A helical minibinder against polyribonucleotide nucleotidyltransferase

The surface covered by this binder ran across several strands of the target, over a short helical turn and out along an extended loop. Aromatic and aliphatic side chains lay exposed on and beside the strands, with lysines and acidic residues along one edge, while the loop offered a tyrosine and a valine between charged neighbours. The target was polyribonucleotide nucleotidyltransferase from an Erysipelotrichia bacterium, possibly a single domain of it.

Target sequence: MIMDIVREAKVGEDFEGEVVRVEDYGAFVRLFGEVDGLCHVSRLGWDYINKASDVVKVGDKLKVRVIEIDDHGKVKVSHREFEEKPADYVERPAKVEHTDRPDNFHKGPRKFHK

Starting binder, 66 residues: SMTIEELYAEYKDDFDTLRDEMVRLQERVRRNGEYVEELIEKREEYERLMDEFFNRVLEILNAEDQ

Every structure and every effect on binding described here was computed rather than measured.

The binder made most of its contacts through its second helix. Early in that helix, Glu37, Ile40, Arg43 and Glu44 met the target loop from Tyr89 to Arg92. In the middle, Met50 and Phe54 lay against target His40, and toward the end, Leu61 reached target Phe28 while Asn62 reached target His72 and Lys74. The first helix added contacts around target Tyr25, Tyr48 and Asp88. Both chains had an arginine at position 43.

Trial 1. Against the starting design, Asp51Ser likely tied on binding. Asp51, in the middle of the second helix, had formed a salt bridge with target Lys76, and the shorter, neutral serine only grazed that lysine. The ion pair apparently contributed little, as often happens when water can solvate both charges. The starting design remained the running best.

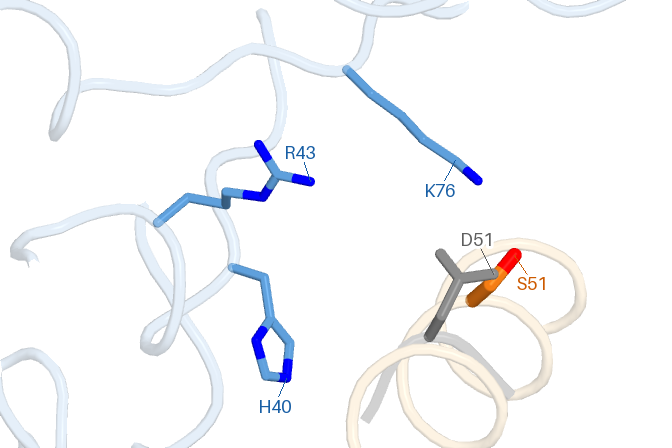
Asp51Ser beside target His40, Arg43 and Lys76, with the old side chain in gray, the new one in orange and target residues in blue. Only one of the repeated predictions is pictured each time, with dashes for its possible hydrogen bonds; the discussion ignores those that don't recur across predictions.

Trial 2. With Arg30Gln and Arg43Phe on the binder, predicted affinity fell far below that of the running best. Arg30, on the first helix, had paired with target Asp88. Binder Arg43 had rested against target Tyr89 and hydrogen-bonded to both that residue and the backbone of Val90. Glutamine lacks the charge and phenylalanine the donors for those interactions, so the hold on the loop plausibly weakened. The variant could not be placed reliably on the target, and neither mutation could be blamed alone.

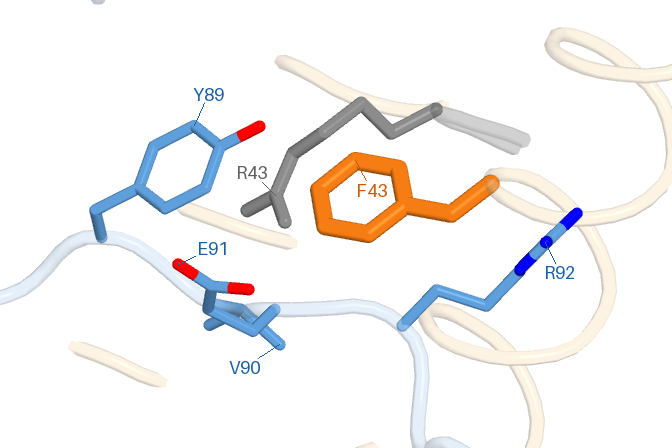
Arg43Phe with target Tyr89, Val90, Glu91 and Arg92.

Trial 3. After Ile40Leu and Val57Ile, affinity for the target was expected to increase. Ile40 had touched target Glu91 and Arg92, and leucine, branching farther from the backbone, reached Val90 as well. Val57 had made no persistent contact, whereas the larger isoleucine met target Tyr25. Elsewhere, binder Val23 settled against target Tyr48, and binder Glu47 traded its salt bridge with target Arg80 for a hydrogen bond to Ser42. Fuller nonpolar packing at either site could explain the gain. Both mutations were carried forward in the new running best.

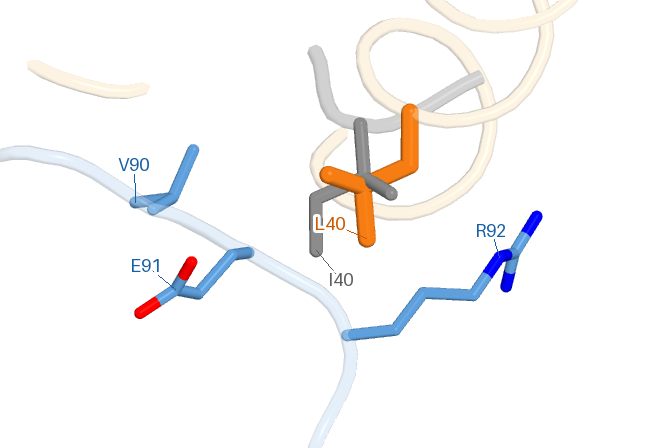
Ile40Leu with target Val90, Glu91 and Arg92.

Trial 4. Against the running best, Asn62Gln likely lost on binding. In that design, Asn62 hydrogen-bonded to target Asp70 and lay against His72 and Lys74. Glutamine hydrogen-bonded to His72 but let go of Asp70 and Lys74, suggesting that the extra methylene carried the amide beyond its best position. A new salt bridge between binder Glu47 and target Arg43 did not make up the difference, and the asparagine stayed.

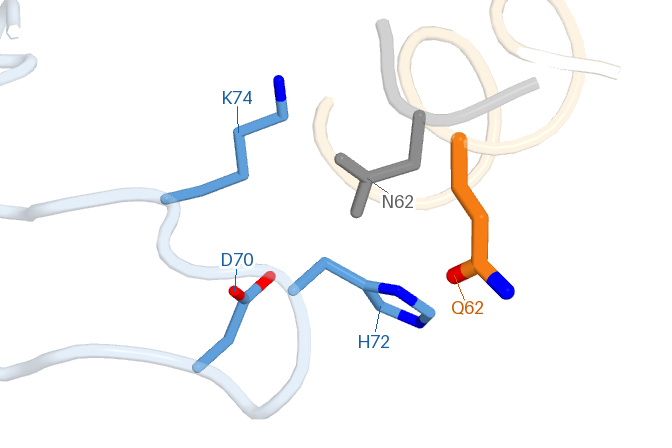
Asn62Gln with target Asp70, His72 and Lys74.

Trial 5. With Glu37Tyr and Phe54Tyr on the binder, modelled affinity decreased relative to the running best. Position 37 gave up a salt bridge with target Arg92 for contact with target Phe105. Phe54 had covered target Tyr25, Leu38, Cys39 and His40, while the tyrosine made backbone hydrogen bonds to Leu38 and His40 and leaned on those residues and Lys76. The binder also shifted, and its Glu47 lost the bond to target Ser42. The cost could have come from the missing charge or from accommodating the hydroxyl at 54, and neither mutation was kept.

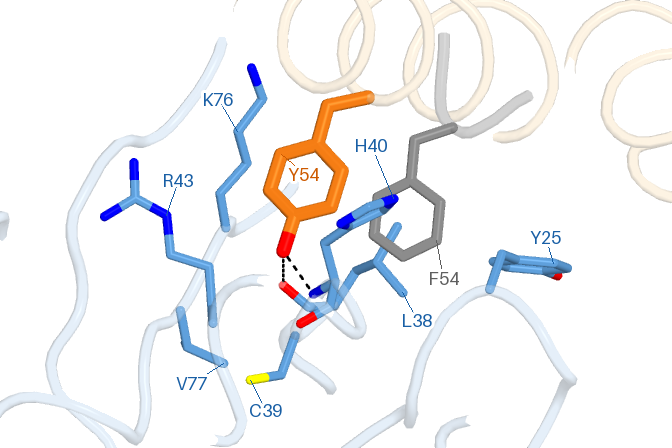
Phe54Tyr with target Tyr25, Leu38, Cys39, His40, Arg43, Lys76 and Val77.

Trial 6. After Arg43Tyr in the binder, affinity was predicted to drop sharply. Tyrosine still lay against target Tyr89 and Val90, but made none of the arginine's hydrogen bonds to them. Binder Tyr46 gained contact with target Ser42, while binder Tyr8, Val23 and Glu47 lost theirs with target Asp24, Tyr48 and Ser42, respectively. Because this mutation came alone, it suggested that packing against the loop could not replace the arginine's polar interactions. The running best was unchanged.

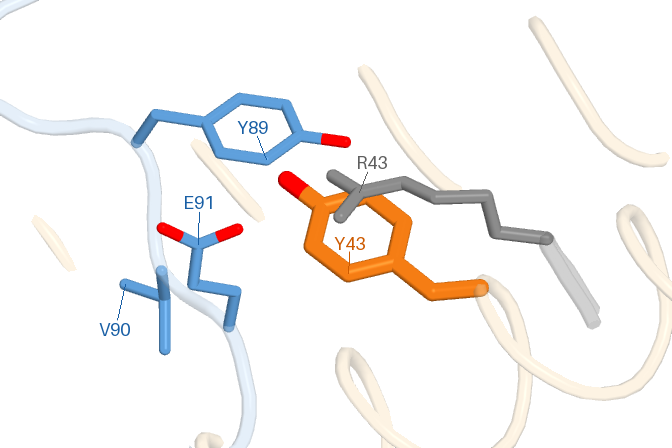
Arg43Tyr with target Tyr89, Val90 and Glu91.

Trial 7. Against the running best, Leu40Gln with Glu44Arg likely lost heavily on binding. Leu40 had nestled along target Val90, Glu91 and Arg92, and Glu44 had paired with Arg92. Neither replacement kept a lasting contact. Binder Phe54 also left target Tyr25, and binder Glu47 moved from target Ser42 back to Arg80. A polar amide in a packing site and a positive charge near an arginine were both plausible liabilities, though their shares could not be separated. Both were discarded.

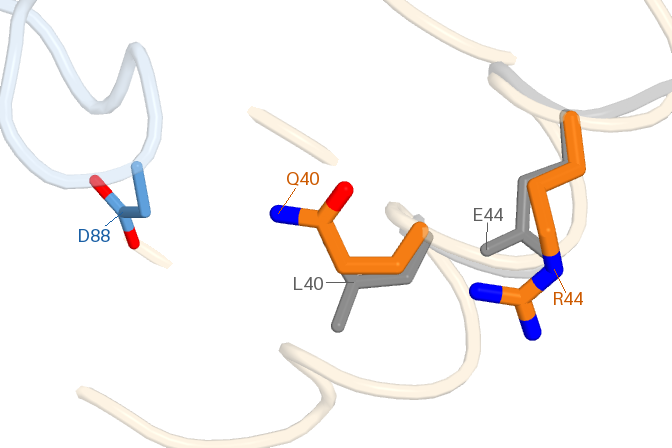
Leu40Gln and Glu44Arg with target Asp88, the old binder superimposed on the new pose.

Trial 8. With Asn62Asp on the binder, computed affinity decreased relative to the running best. Aspartate has nearly the shape of asparagine and still touched target His72, but it put a negative charge beside target Asp70, where the amide had made a hydrogen bond. Its contact with Lys74 disappeared, as did those of binder Glu47 with target Ser42 and binder Phe54 with target Tyr25. Replacing a donor with a repelling carboxylate was the probable cause, and Asn62 was retained.

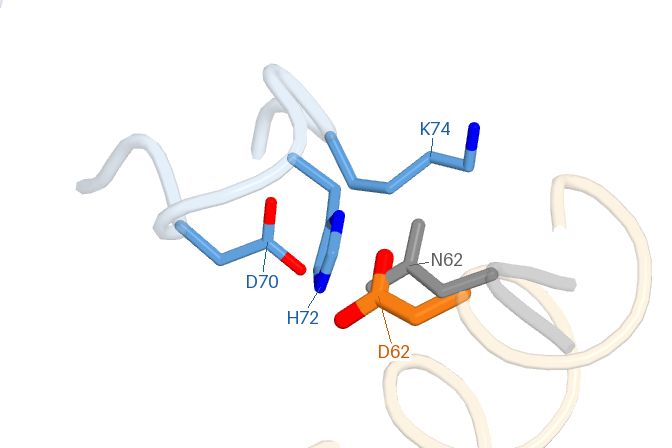
Asn62Asp with target Asp70, His72 and Lys74.

Trial 9. After Asn55Pro, affinity for the target was expected to decrease. Asn55 had hydrogen-bonded to target Lys76, and proline found no stable partner. At target Ser42, binder Tyr46 gained a contact and binder Glu47 lost its hydrogen bond. Proline lacks the backbone NH needed within a helix, so local distortion may have mattered as much as the missing side-chain bond. The mutation was dropped.

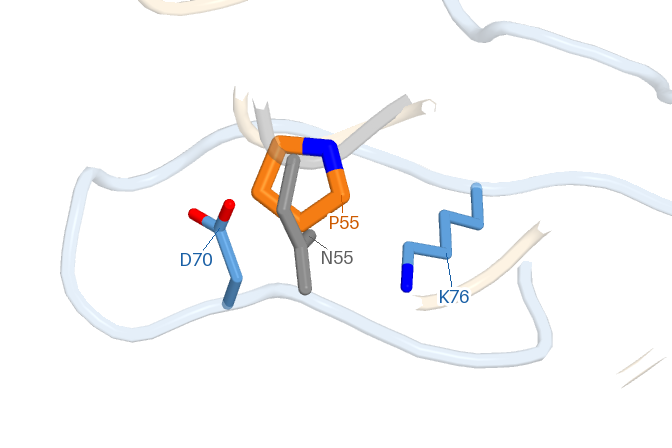
Asn55Pro with target Asp70 and Lys76, the old binder superimposed on the new pose.

Trial 10. Against the running best, Arg43Pro with Gln66Glu likely lost by a wide margin on binding. No dependable arrangement of the complex emerged, so there were no new contacts to interpret. Gln66, at the binder's tip, had had no regular partner, whereas binder Arg43 had held target Tyr89 and Val90. The proline, which removed those side-chain donors and could disturb the helix, was the stronger suspect, although it was not tested alone. Neither mutation went forward.

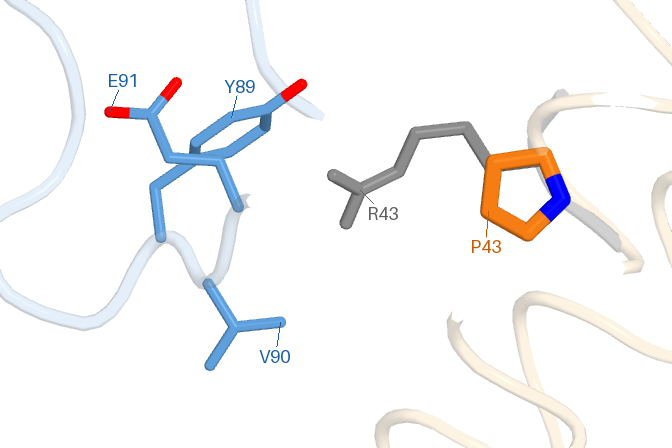
Arg43Pro with target Tyr89, Val90 and Glu91, the variant superimposed on the earlier design's pose.

Trial 11. With Leu40Ala and Asn62Ser on the binder, predicted affinity fell steeply relative to the running best. Alanine touched target Arg92 but no longer reached Val90 or Glu91. Serine lost target Asp70 and His72 and merely brushed Lys74. The binder shifted, bringing its Val36 onto target Pro93 and its Phe54 away from target Tyr25. Shortening side chains near both ends of the helix probably loosened its seating, with the contribution of each unknown. The running best stood.

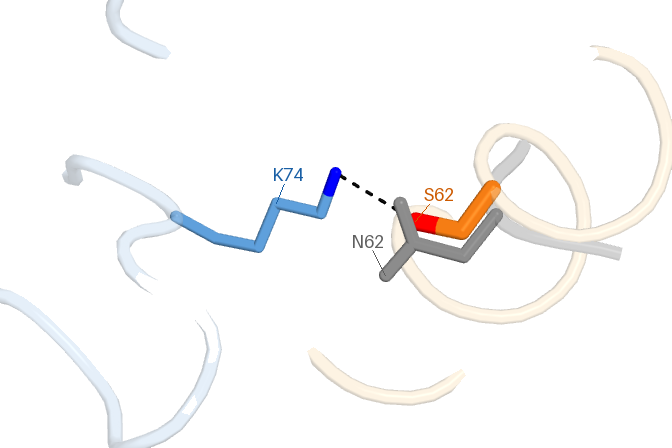
Asn62Ser with target Lys74, the old binder superimposed on the new pose.

Trial 12. After Leu58Arg, modelled affinity stayed about where it was. Leu58 had lain against target Asp70, Lys74 and Lys76. Arginine kept the packing with Asp70 and Lys74 and added a salt bridge to target Glu68, but it brought its charge close to Lys76, which lost its hydrogen bond with binder Asn55. Farther off, binder Arg19 gained a bond to the backbone of target Asn50. Gains and losses seemed to cancel on this patch of mixed charge, and the leucine stayed.

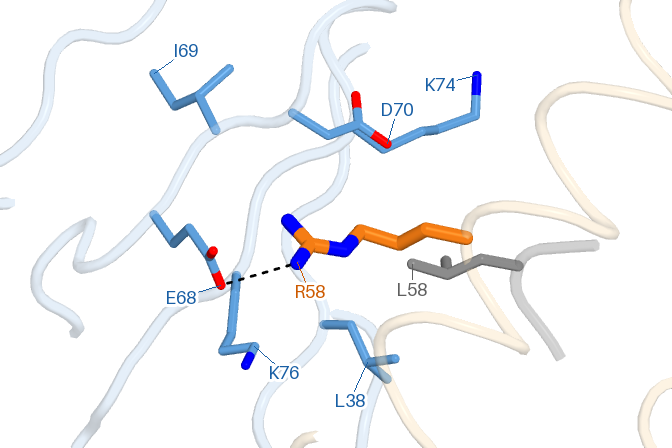
Leu58Arg with target Leu38, Glu68, Ile69, Asp70, Lys74 and Lys76.

Trial 13. Against the running best, Phe54Ser likely won on binding. The ring's contacts with target Tyr25, Leu38, Cys39 and His40 gave way to a serine resting against Lys76, and binder Glu47 regained its salt bridge with target Arg80. The contacts did not readily explain why surrendering so much packing helped. Perhaps a bulky ring kept the helix from settling, which would also fit the tyrosine variant in trial 5. Ser54 joined Leu40 and Ile57 in the running best.

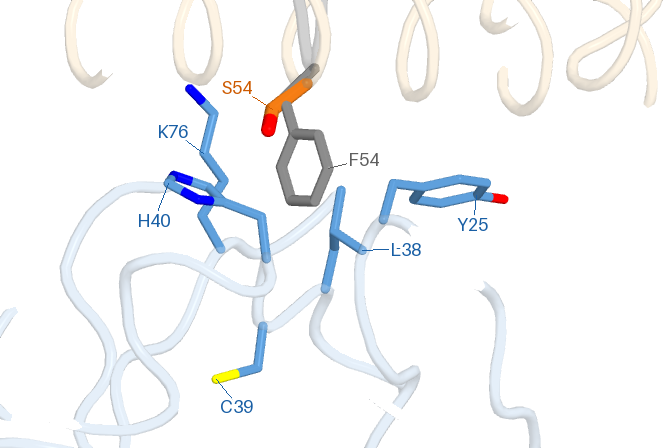
Phe54Ser with target Tyr25, Leu38, Cys39, His40 and Lys76.

Trial 14. With Arg30Tyr and Leu61Asn on the binder, computed affinity dropped far below that of the running best. Arg30 had supplied the charge opposite target Asp88, and Leu61 a nonpolar surface for target Phe28. A neutral ring and a small polar amide seemed poor substitutes for those roles, but the variant's position on the target was too uncertain to show what either did. Both were set aside.

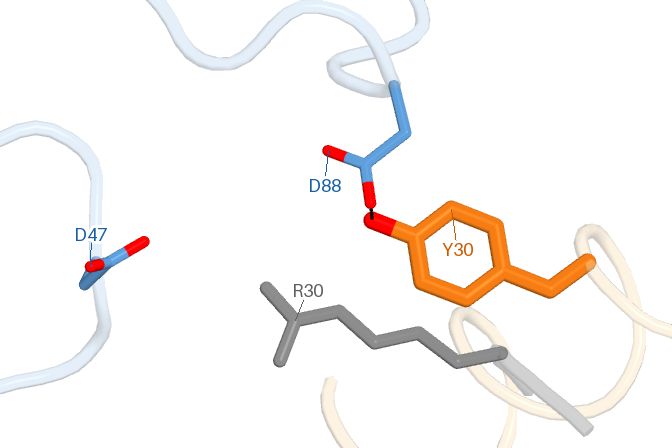
Arg30Tyr with target Asp47 and Asp88.

Trial 15. After Glu47Met, affinity for the target was predicted to decrease. Glu47 had formed a salt bridge with target Arg80, while methionine made only glancing contact with target Ser42, Arg43 and Arg80. The glutamate had engaged each of these in one model or another, so this polar, basic patch probably suited a carboxylate better than a nonpolar chain. Glu47 was kept.

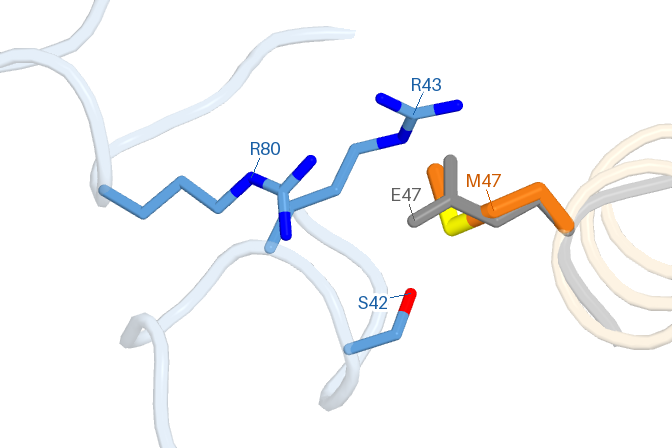
Glu47Met with target Ser42, Arg43 and Arg80, the old binder superimposed on the new pose.

Trial 16. Against the running best, Met50Glu likely won on binding. Met50, a helical turn beyond Glu47, had rested on target His40. Glutamate preserved that contact and added a salt bridge to target Arg43. Binder Leu58 also gained contact with target Leu38, while binder Arg19 lost a hydrogen bond to target Asn50. Adding a complementary charge without giving up the packing was the likely benefit, and Glu50 entered the running best.

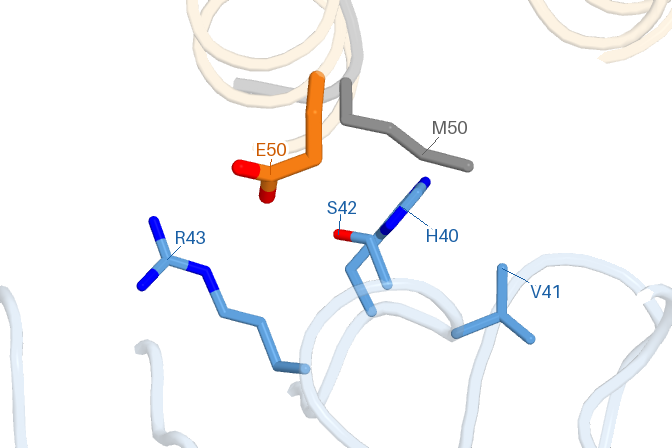
Met50Glu with target His40, Val41, Ser42 and Arg43.

Trial 17. With Asp65Tyr on the binder, predicted affinity decreased greatly relative to the running best. Asp65, at the end of the second helix, had formed a salt bridge with target Lys74. Tyrosine lay against the same lysine but could not balance its charge. No other contact changed, so the lost ion pair was the most direct explanation, though the penalty was large for so local a difference. The aspartate stayed.

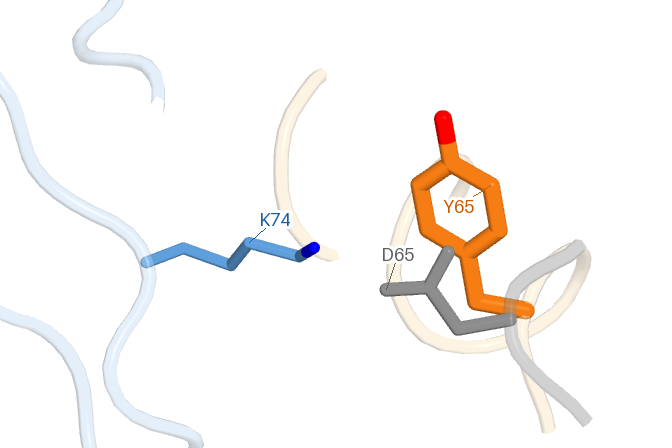
Asp65Tyr with target Lys74.

Trial 18. After Glu50Tyr, affinity for the target was expected to fall sharply. Tyrosine spread over target Tyr25, His40 and Val41, and binder Arg19 gained contact with target Asn50, but the salt bridge to target Arg43 was gone. The broader contact apparently could not replace the charge, and the ring may also have crowded the middle of the interface. Glu50 was retained.

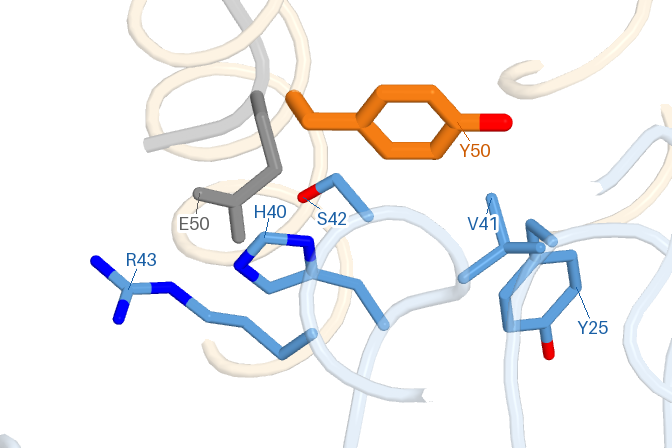
Glu50Tyr with target Tyr25, His40, Val41, Ser42 and Arg43.

The best design overall came from trial 16 and carried Ile40Leu, Met50Glu, Phe54Ser and Val57Ile. Its predicted binding was far better than that of the starting design, and its interface was modelled with confidence.

Final binder: SMTIEELYAEYKDDFDTLRDEMVRLQERVRRNGEYVEELLEKREEYERLEDEFSNRILEILNAEDQ

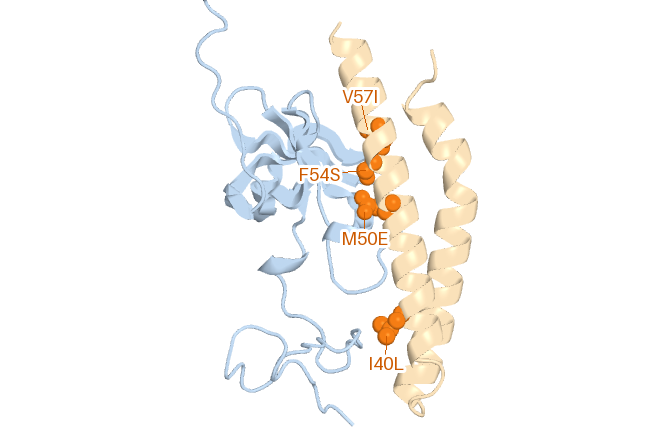
The whole final complex, with the target in pale blue, the binder in pale orange and the side chains that differ from the start as orange spheres.

Along the target loop from Asp88 to Arg92, the predictions favored a binder with hydrogen-bonding arginine at 43, where even a tyrosine that kept the packing fared much worse. They also favored leucine at 40, glutamates at 37 and 44 facing target Arg92, and arginine at 30 facing target Asp88, although the evidence for these came only from paired mutations.

In the middle of the interface, they favored glutamates at binder positions 47 and 50, near target Arg43 and Arg80, even though Glu47 held no steady contact in the final model. A small serine was preferred to phenylalanine at 54. Aliphatic side chains at 57 and 61 covered target Tyr25 and Phe28, again with support only from paired mutations. At the helix end, the preferred residues were asparagine at 62, with the length and donor to meet target Asp70, and aspartate at 65 opposite target Lys74. Binder positions 51 and 58 each tolerated the one substitution tried.

The predictions argued against proline within the second helix, an acid at 62, and the exchange of charged interface residues for aromatic rings, even where the ring touched more of the target.